Mutating a minibinder against a Hymenobacter SMI1/KNR4 family protein

The target is an SMI1/KNR4 family protein from Hymenobacter: MTAELDALLFALPLMPRPESSPFNAEGFVHQNGQAPPEYLQAMARYQGGAGQVGTAYLDLWEPADVLEANAAYQVEEFAPGFTIFGSDGGGMAYAFERTSGLIYAFPFIGMTMAEPATFRSHSFEGFLMGLATQGDQ

The starting design is a 72-residue minibinder: NPPLIDFLRRLRKNPGMDPEDVIDELRRLVKETGDPELLEEFEDLVEDYEKSLGDEPAYYRFLNKVVRIFMR

Backbone model:
Amino acid sequence: MTAELDALLFALPLMPRPESSPFNAEGFVHQNGQAPPEYLQAMARYQGGAGQVGTAYLDLWEPADVLEANAAYQVEEFAPGFTIFGSDGGGMAYAFERTSGLIYAFPFIGMTMAEPATFRSHSFEGFLMGLATQGDQ
Amino acid sequence: NPPLIDFLRRLRKNPGMDPEDVIDELRRLVKETGDPELLEEFEDLVEDYEKSLGDEPAYYRFLNKVVRIFMR
């Protein structure tokens, strides 16, 4: 994990992951599809959490909750092929495309039914840097 | 139906609107279509939502089913 990524996550901030509750990256990928290696590395060190990235707000879901949350929102029905891993704290969902691990955004209302998902980044660091320079709120 | 699509777009930008106000406005717009089958489908979706936990996922499931019947 790069020093830049670690600094972004700490500034967010995300709390350290307790040693008693280790992250199972292989289990996550089995359940939810591909994710960027940097996301898996970050979730091995930090818990999910929410806060500011520059002027943008990011709600990064705890990985253990991701499968159940996606089932509850019926993401497979309304946005097939995507796994939501967080949001802007409002109406915009952030998701991995399951086969590639690429990061997309789409609204919670309508998801990908009317408009295609918007590509954000091929990497988790790039995604966070994009938020830090944009201000999605 | 442009007014209905326009309302759904506005709702996407302000997801914190009171669900009761959203349902009332959606009902009004559905009735304006003059399509009794669409109204019946909409009211079934409202009933399902009102029987649910009423949490955020249930609300978004309801809204996405509404979007789906208009995209049909």
């Amino acid at each position: 994990m790069t020093a830049e990524l670690d600094a972004l996550l700490f500034a967010l901030p995300l709390m350290p992951r307790p040693e008693s509750s280790p992250f199972n990256a292989e289990g996550f990928v089995h359940q939810n599809g591909q994710a960027p290696p940097e996301y898996l590395q970050a979730m091995a060190r930090y818990q999910g959490g929410a806060g500011q990235v520059g002027t943008a707000y990011l709600d990064l879901w705890e990985p253990a909750d991701v499968l159940e949350a996606n089932a509850a929102y019926q993401v497979e029905e309304f946005a097939p092929g995507f796994t939501i891993f967080g949001s802007d704290g409002g109406g915009m969902a952030y998701a991995f495309e399951r086969t590639s691990g690429l990061i997309y955004a789409f609204p919670f209302i309508g998801m990908t039914m009317a408009e295609p998902a918007t590509f954000r980044s091929h990497s988790f660091e790039g995604f966070l840097m994009g938020l830090a320079t944009q201000g999605d709120q | 139906n442009p007014p209905l699509i326009d309302f759904l777009r506005r709702l996407r930008k302000n997801p914190g609107m009171d669900p009761e106000d959203v349902i009332d406005e959606l009902r009004r717009l559905v009735k304006e279509t003059g399509d009794p089958e669409l109204l019946e489908e909409f009211e079934d979706l409202v009933e399902d939502y009102e029987k649910s936990l009423g949490d955020e996922p249930a609300y978004y499931r309801f809204l996405n089913k509404v979007v789906r019947i208009f995209m049909r």

The site combines a largely helical stretch of the target, from Ala72 to Phe78, with a mostly nonpolar loop from Phe108 to Ala114. The binder lays its fourth helix across both, while its first helix and the following loop reach target Pro107, Ile109, Glu115 and Gly91. Every structure and binding effect here is computed, not measured. Mutations are always in the binder, and each mutant is compared with the template, the best design so far.

Mutant: Arg61Leu with Asn64Tyr; predicted classification: strongly affinity-reducing. In the template, binder Arg61 hydrogen-bonds to the backbone of target Ala72, and binder Asn64 to that of target Phe108 and Gly110. A bulky tyrosine probably cannot reproduce the small amide's geometry, but the mutant cannot be placed reliably, and neither mutation is tested alone.

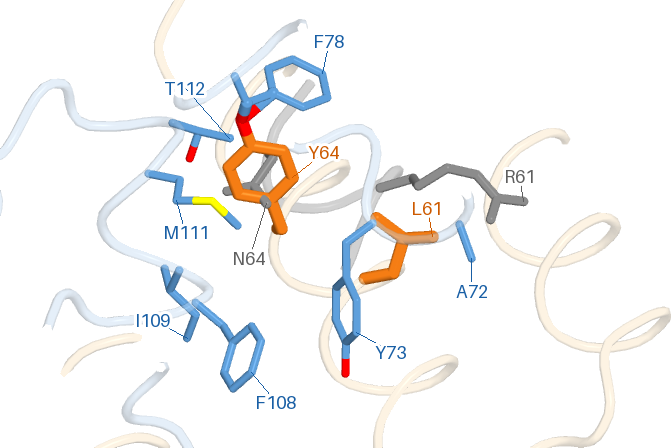
Asn64Tyr and Arg61Leu near target Ala72, Phe78 and Phe108, with old side chains gray, new ones orange and target residues blue. Only one of the repeated predictions is pictured each time, with dashes for its possible hydrogen bonds; only those that persist from model to model count as bonds in the text.

In silico, Arg61Phe with Lys65Gln should greatly lower affinity for the target. The new ring touches target Gln74 and Phe78 but leaves Ala72 and Tyr73, and the glutamine only grazes target Phe78, where the lysine rested. Binder Pro15 and Met71 also lose contacts, suggesting a disturbance across the site.

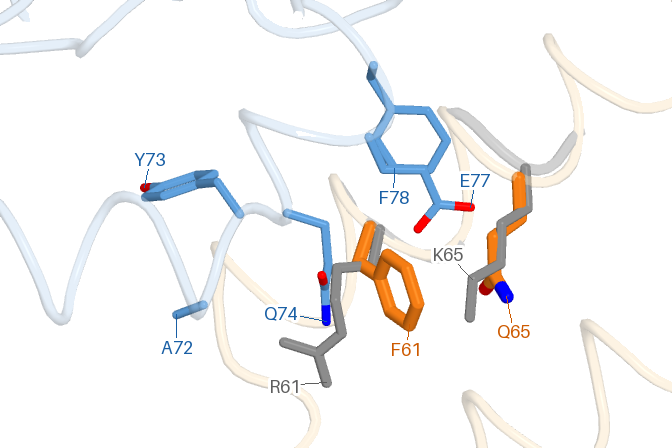
Arg61Phe and Lys65Gln beside target Ala72, Gln74 and Phe78.

With Glu56Gln, Arg61Glu and Arg68Tyr, the modelled complex seems far more loosely bound. Binder Gln56 keeps the hydrogen bond to target Tyr73, but the glutamate at 61 touches only target Gln74. The tyrosine at 68 retains target Met113 while giving up Phe78 and the salt bridge to Glu77. Removing positive charge near that acidic residue may contribute.

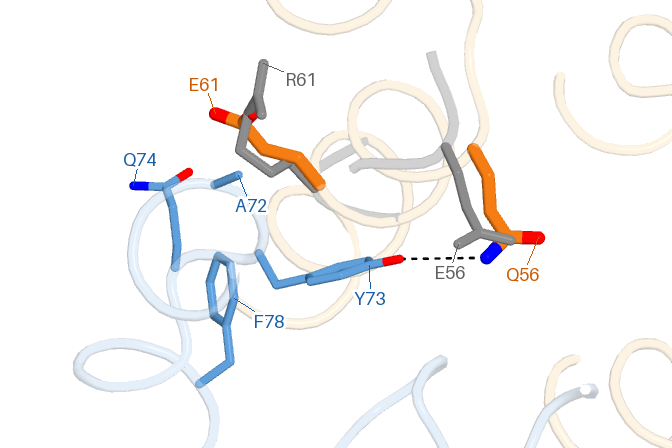
Arg61Glu and Glu56Gln beside target Ala72, Tyr73 and Gln74.

For the Arg12Gln and Tyr59Arg mutant, predicted affinity improves, and it becomes the template. Binder Arg12 contacted target Pro107, Ile109 and Glu115, whereas the glutamine lies against target Gly91. Position 59 has no lasting contact before or after. Binder Leu8 now meets target Ile109 and binder Glu56 settles against target Tyr73, so a small repositioning may underlie the gain.

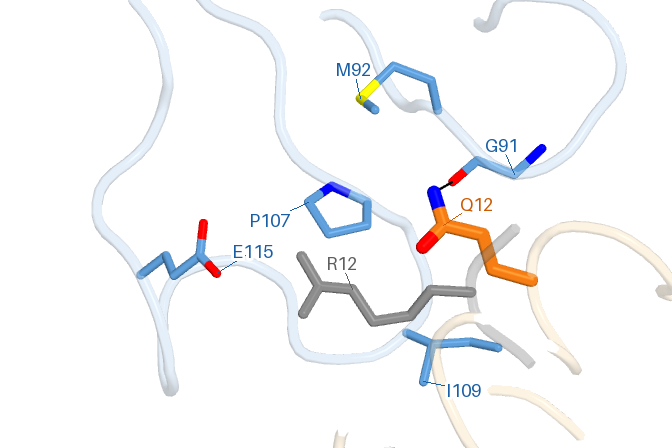
Arg12Gln among target Gly91, Pro107, Ile109 and Glu115.

Mutant: Arg9Val, Glu56Phe and Tyr60Ile; predicted classification: affinity-enhancing. Position 56 trades its hydrogen bond to target Tyr73 for packing against both Tyr73 and Phe108, plausibly a better match for two aromatic rings. The isoleucine at 60 keeps the tyrosine's target partners, Tyr73, Phe108 and Ile109. Position 9 loses a salt bridge to target Glu115, while binder Gln12 moves onto target Pro107 and Ile109, hydrogen-bonding to the latter's backbone. All three mutations carry forward.

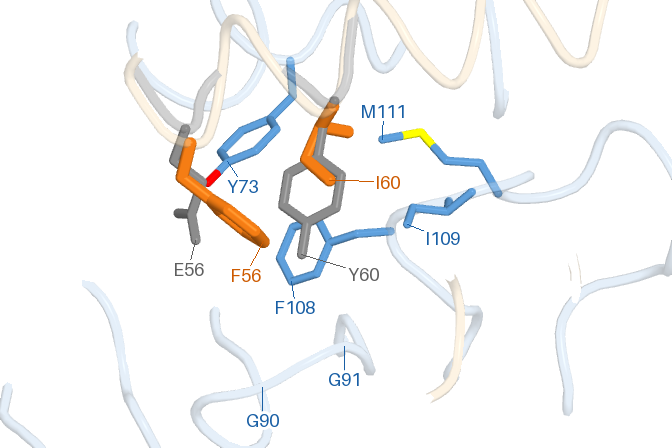
Tyr60Ile and Glu56Phe beside target Tyr73, Phe108 and Ile109.

In silico, Ile5Leu with Arg68Lys should not appreciably alter affinity. Position 5 makes no steady contact either way. Lysine at 68 preserves the salt bridge to target Glu77 and the packing against Phe78 and Met113, as one might expect of another long, positive side chain. The template stays.

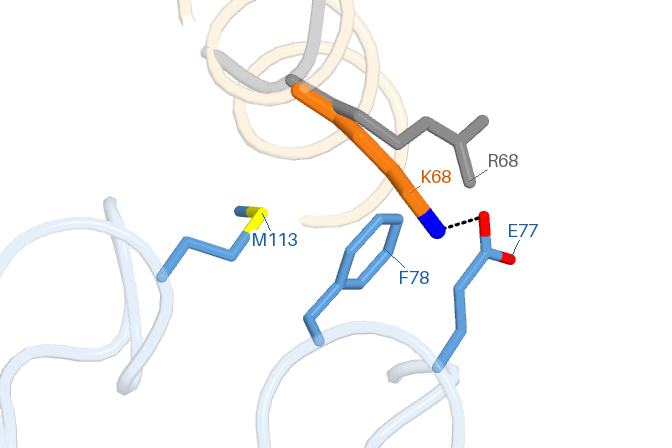
Arg68Lys beside target Glu77, Phe78 and Met113.

With Glu37Gln and Arg68Lys, the modelled complex seems about as tightly bound. Position 37, in the binder's third helix, does not engage the target, and lysine again stands in for arginine opposite target Glu77. Neither mutation is kept.

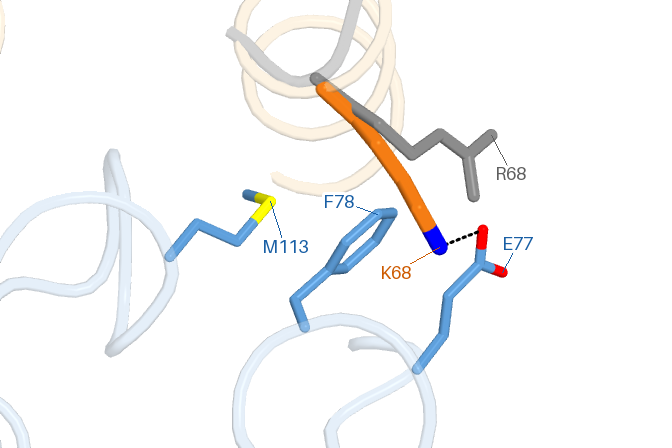
Arg68Lys with target Glu77, Phe78 and Met113 around it.

For the Arg10Glu, Asp24Ala, Ser52Thr and Phe70Ala mutant, predicted affinity improves, and all four enter the template. They sit in the first helix, second helix, a loop and the fourth helix, respectively, and none touches the target consistently before or after. Binder Met71 gains contact with target Met113, but the contacts otherwise leave the result unexplained.

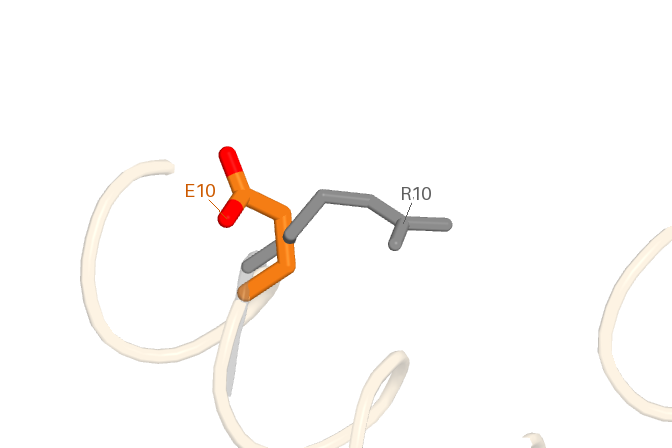
Arg10Glu, with no target residue near enough to draw.

Mutant: Pro15Lys, Phe56Met and Arg61Thr; predicted classification: affinity-reducing. Loop position 15 shifts from target Gly91 to Gly90. The methionine loses target Phe108 and only brushes Tyr73, while the threonine keeps the backbone hydrogen bond to target Ala72 but also leaves Tyr73. Thinner cover over the aromatic patch is a likely cost.

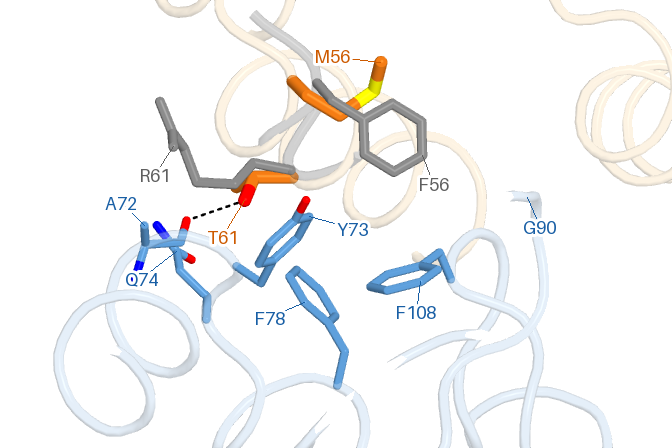
Arg61Thr and Phe56Met near target Ala72, Tyr73 and Phe108.

In silico, Leu11Ile, Phe56Leu and Leu63Met should together lower affinity. Positions 11 and 63 relate to target Ile109 much as before, the first grazing it and the second packing against it. Leucine at 56, however, hardly reaches target Tyr73 and misses Phe108. Being hydrophobic may not be enough there without a ring's breadth.

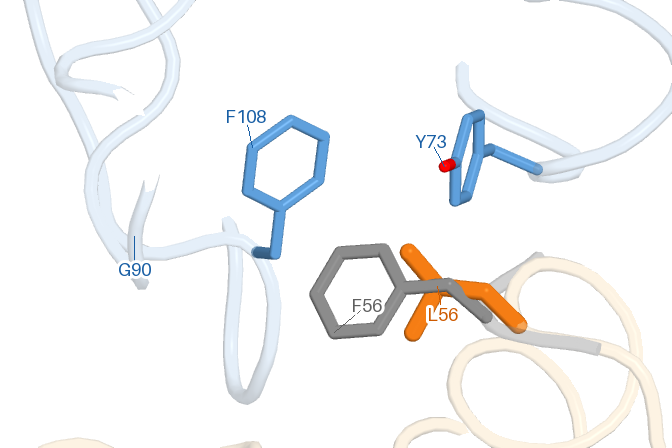
Phe56Leu beside target Tyr73, Gly90 and Phe108.

With Leu11Ile, Leu63Gln, Lys65Leu and Arg68Val, the modelled complex seems much more loosely bound. No dependable arrangement emerges, so only the old contacts can guide us. Glutamine puts a polar group where leucine met target Ile109, position 65 loses the lysine that lay on target Phe78, and valine cannot form a salt bridge with target Glu77. Any of these could contribute.

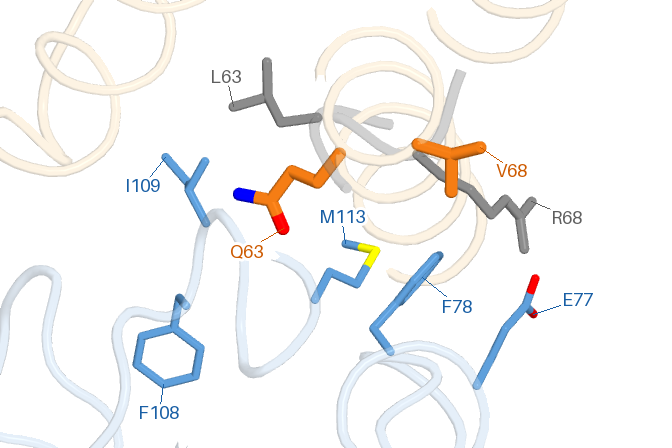
Arg68Val and Leu63Gln laid onto the template's pose, near target Glu77, Phe78 and Ile109.

For the Leu11Met, Phe56Ile and Ile60Thr mutant, predicted affinity declines. Isoleucine at 56 holds target Tyr73 but not Phe108. The smaller, more polar threonine at 60 keeps both rings but loses target Ile109, and position 11 gives up its faint touch on that residue. The nonpolar patch appears less completely filled.

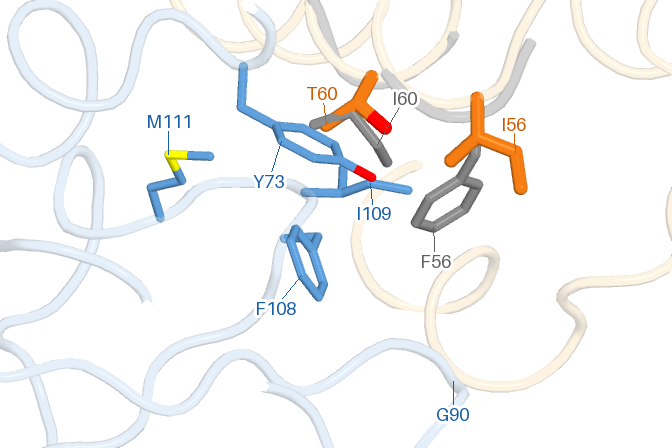
Ile60Thr and Phe56Ile beside target Tyr73, Phe108 and Ile109.

Mutant: Pro15His, Leu63Val and Arg68Lys; predicted classification: strongly affinity-reducing. The contacts scarcely explain so large a drop, since the three positions still meet target Gly91, Ile109 and Glu77, respectively. Around target Ile109, binder Leu11 gains packing and binder Gln12 loses it. Because Arg68Lys was tolerated earlier, suspicion falls on the shorter, branched valine or the loss of the loop's rigid proline.

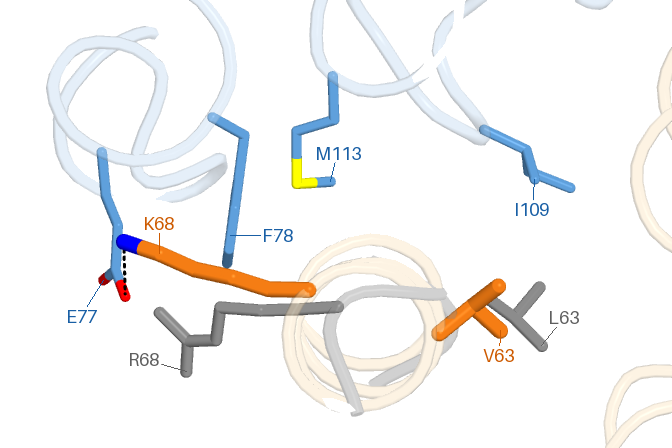
Arg68Lys and Leu63Val near target Glu77, Ile109 and Met113.

In silico, Arg61Val, Asn64Tyr and Lys65Ile should sharply lower affinity. The original residues span target Ala72 to Phe78 and bond to the backbone of Phe108 and Gly110; the mutant's placement is too uncertain to read. Tyrosine at 64 again accompanies this result, although valine and isoleucine, which branch near the backbone, could also unsettle the helix.

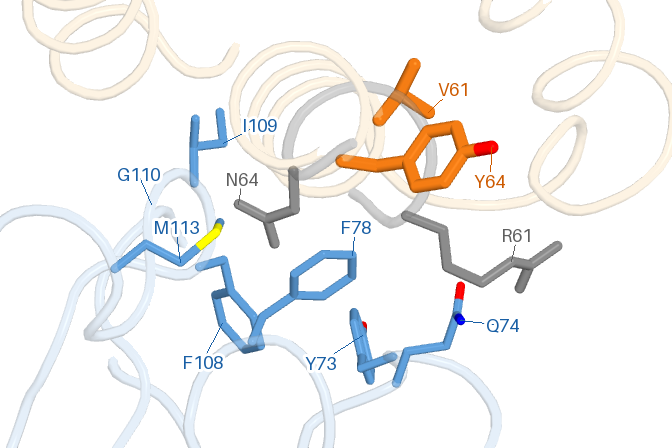
Asn64Tyr and Arg61Val laid onto the template's pose, near target Phe78, Phe108 and Gly110.

With Gln12Lys and Pro57Trp, the modelled complex seems more loosely bound. The lysine stays against target Pro107 and Ile109 but drops the backbone hydrogen bond. The tryptophan keeps proline's target partners, Ala72 and Tyr73, and extends to target Glu68 and Ala69. A wider footprint thus need not improve a prediction, though which mutation costs more is unresolved.

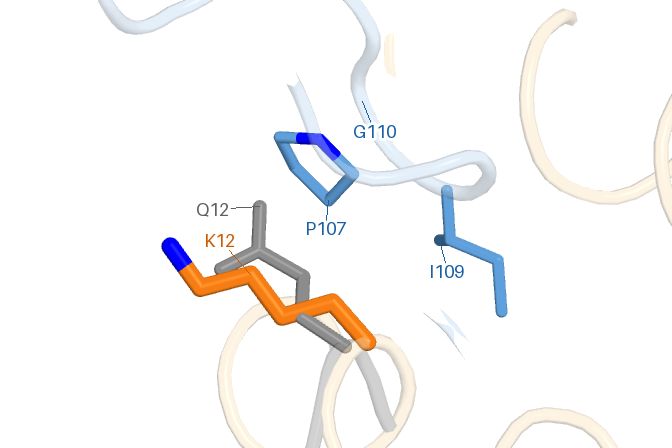
Gln12Lys beside target Pro107, Ile109 and Gly110.

For the Glu40Ala, Phe56Asp and Arg68Lys mutant, predicted affinity declines. Position 40 has no steady target contact, and the lysine retains the salt bridge to target Glu77. The likeliest cause is the aspartate, which replaces packing against target Tyr73 and Phe108 with a hydrogen bond to Tyr73, much like the starting glutamate's.

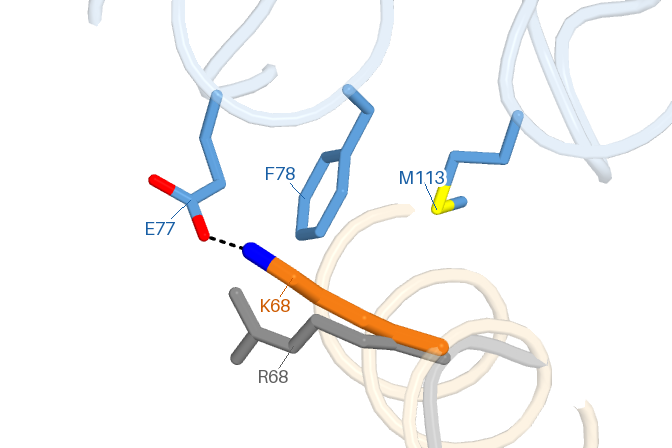
Arg68Lys near target Glu77, Phe78 and Met113.

Mutant: Leu8Glu, Leu11Met and Leu63Met; predicted classification: affinity-reducing. The contacts offer no clear reason: positions 8 and 11 still skim target Ile109, and 63 still rests against it. A new charge and two more flexible side chains may suit this nonpolar neighbourhood less well than the leucines.

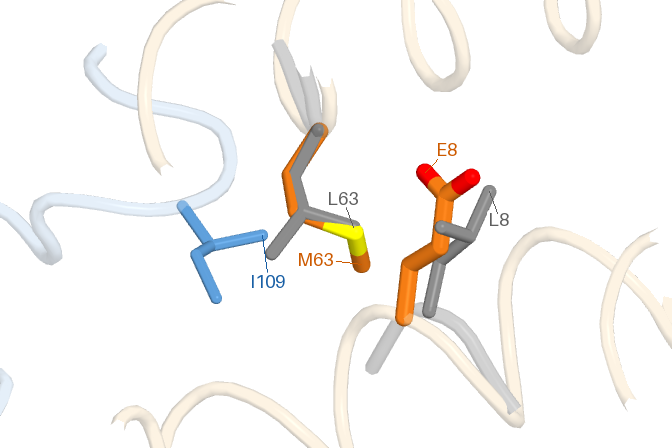
Leu63Met and Leu8Glu around target Ile109.

In silico, Gln12Gly, Arg61Leu and Val67Leu should leave affinity roughly unchanged. The backbone hydrogen bonds to target Ile109 and Ala72 both disappear. In possible compensation, leucine at 61 lies against target Gln74 and Phe78, leucine at 67 adds target Gly110 to Met113, and binder Lys13 forms a salt bridge with target Glu115. The template stays, but this tolerance of Arg61Leu points toward Asn64Tyr as the main problem in the first mutant.

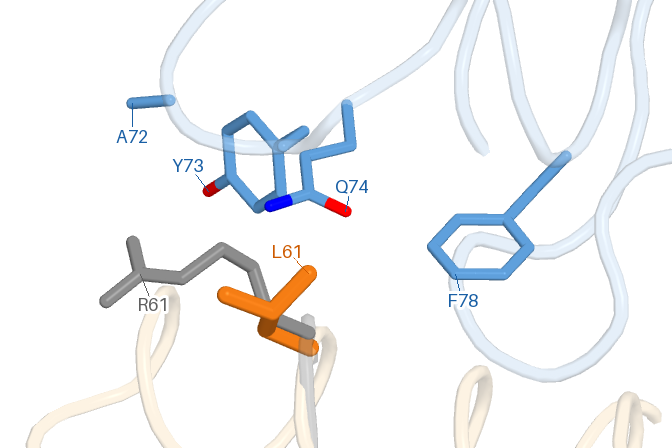
Arg61Leu among target Ala72, Tyr73, Gln74 and Phe78.

With Pro15Met, Phe56His, Pro57Val and Asn64Ser, the modelled complex seems far more loosely bound. Its geometry is too uncertain to assign new contacts. Serine may be too short to reach the backbone of target Phe108 and Gly110 as asparagine does. The mutant also has a more polar ring at 56 and lacks the prolines that met target Gly91, Ala72 and Tyr73, so no single cause can be isolated.

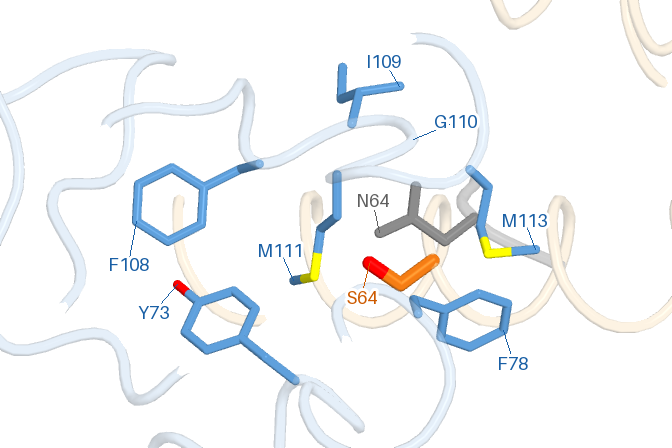
Asn64Ser near target Phe78, Phe108, Gly110 and Met113.

The best design overall, predicted to be far better than the start, carries Arg9Val, Arg10Glu, Arg12Gln, Asp24Ala, Ser52Thr, Glu56Phe, Tyr59Arg, Tyr60Ile and Phe70Ala. Its interface is modelled with confidence, and its sequence is: NPPLIDFLVELQKNPGMDPEDVIAELRRLVKETGDPELLEEFEDLVEDYEKTLGDFPARIRFLNKVVRIAMR

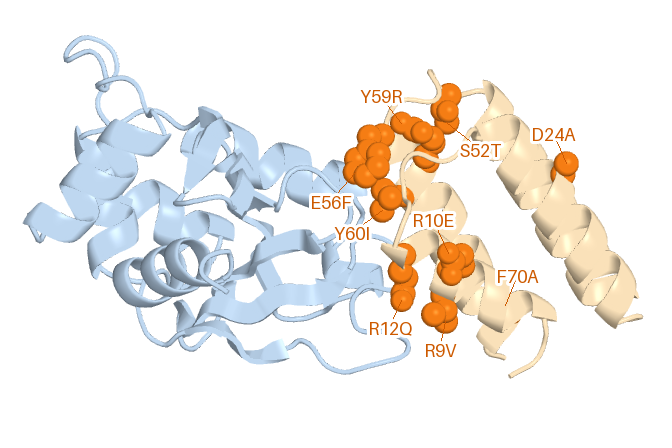
The whole final complex, with the target pale blue, the binder pale orange and side chains that differ from the start as orange spheres.

Against this target, the predictions favor a helix that covers target Tyr73, Phe108 and Ile109 with well-fitted nonpolar side chains: phenylalanine at binder position 56, isoleucine at 60 and leucine at 63. They also favor asparagine at 64, whose small amide bonds to the target loop's backbone. Further along, arginine or lysine at 68 pairs with target Glu77, binder Lys65 lies on target Phe78, and binder Val67 and Met71 cover target Met113. Prolines at 15 and 57 meet the edges of the site. Binder Gln12 and Arg61 add backbone hydrogen bonds, although these appear replaceable when other contacts form.

The predictions disfavor mutants that replace Asn64, swap Phe56 for an aliphatic or polar residue, shorten Leu63, put polar residues at 60 or 63, or remove the positive charge at 68. Each of these preferences is inferred from mutations made in combination, so those that recur, at 56 and 64, deserve the most weight.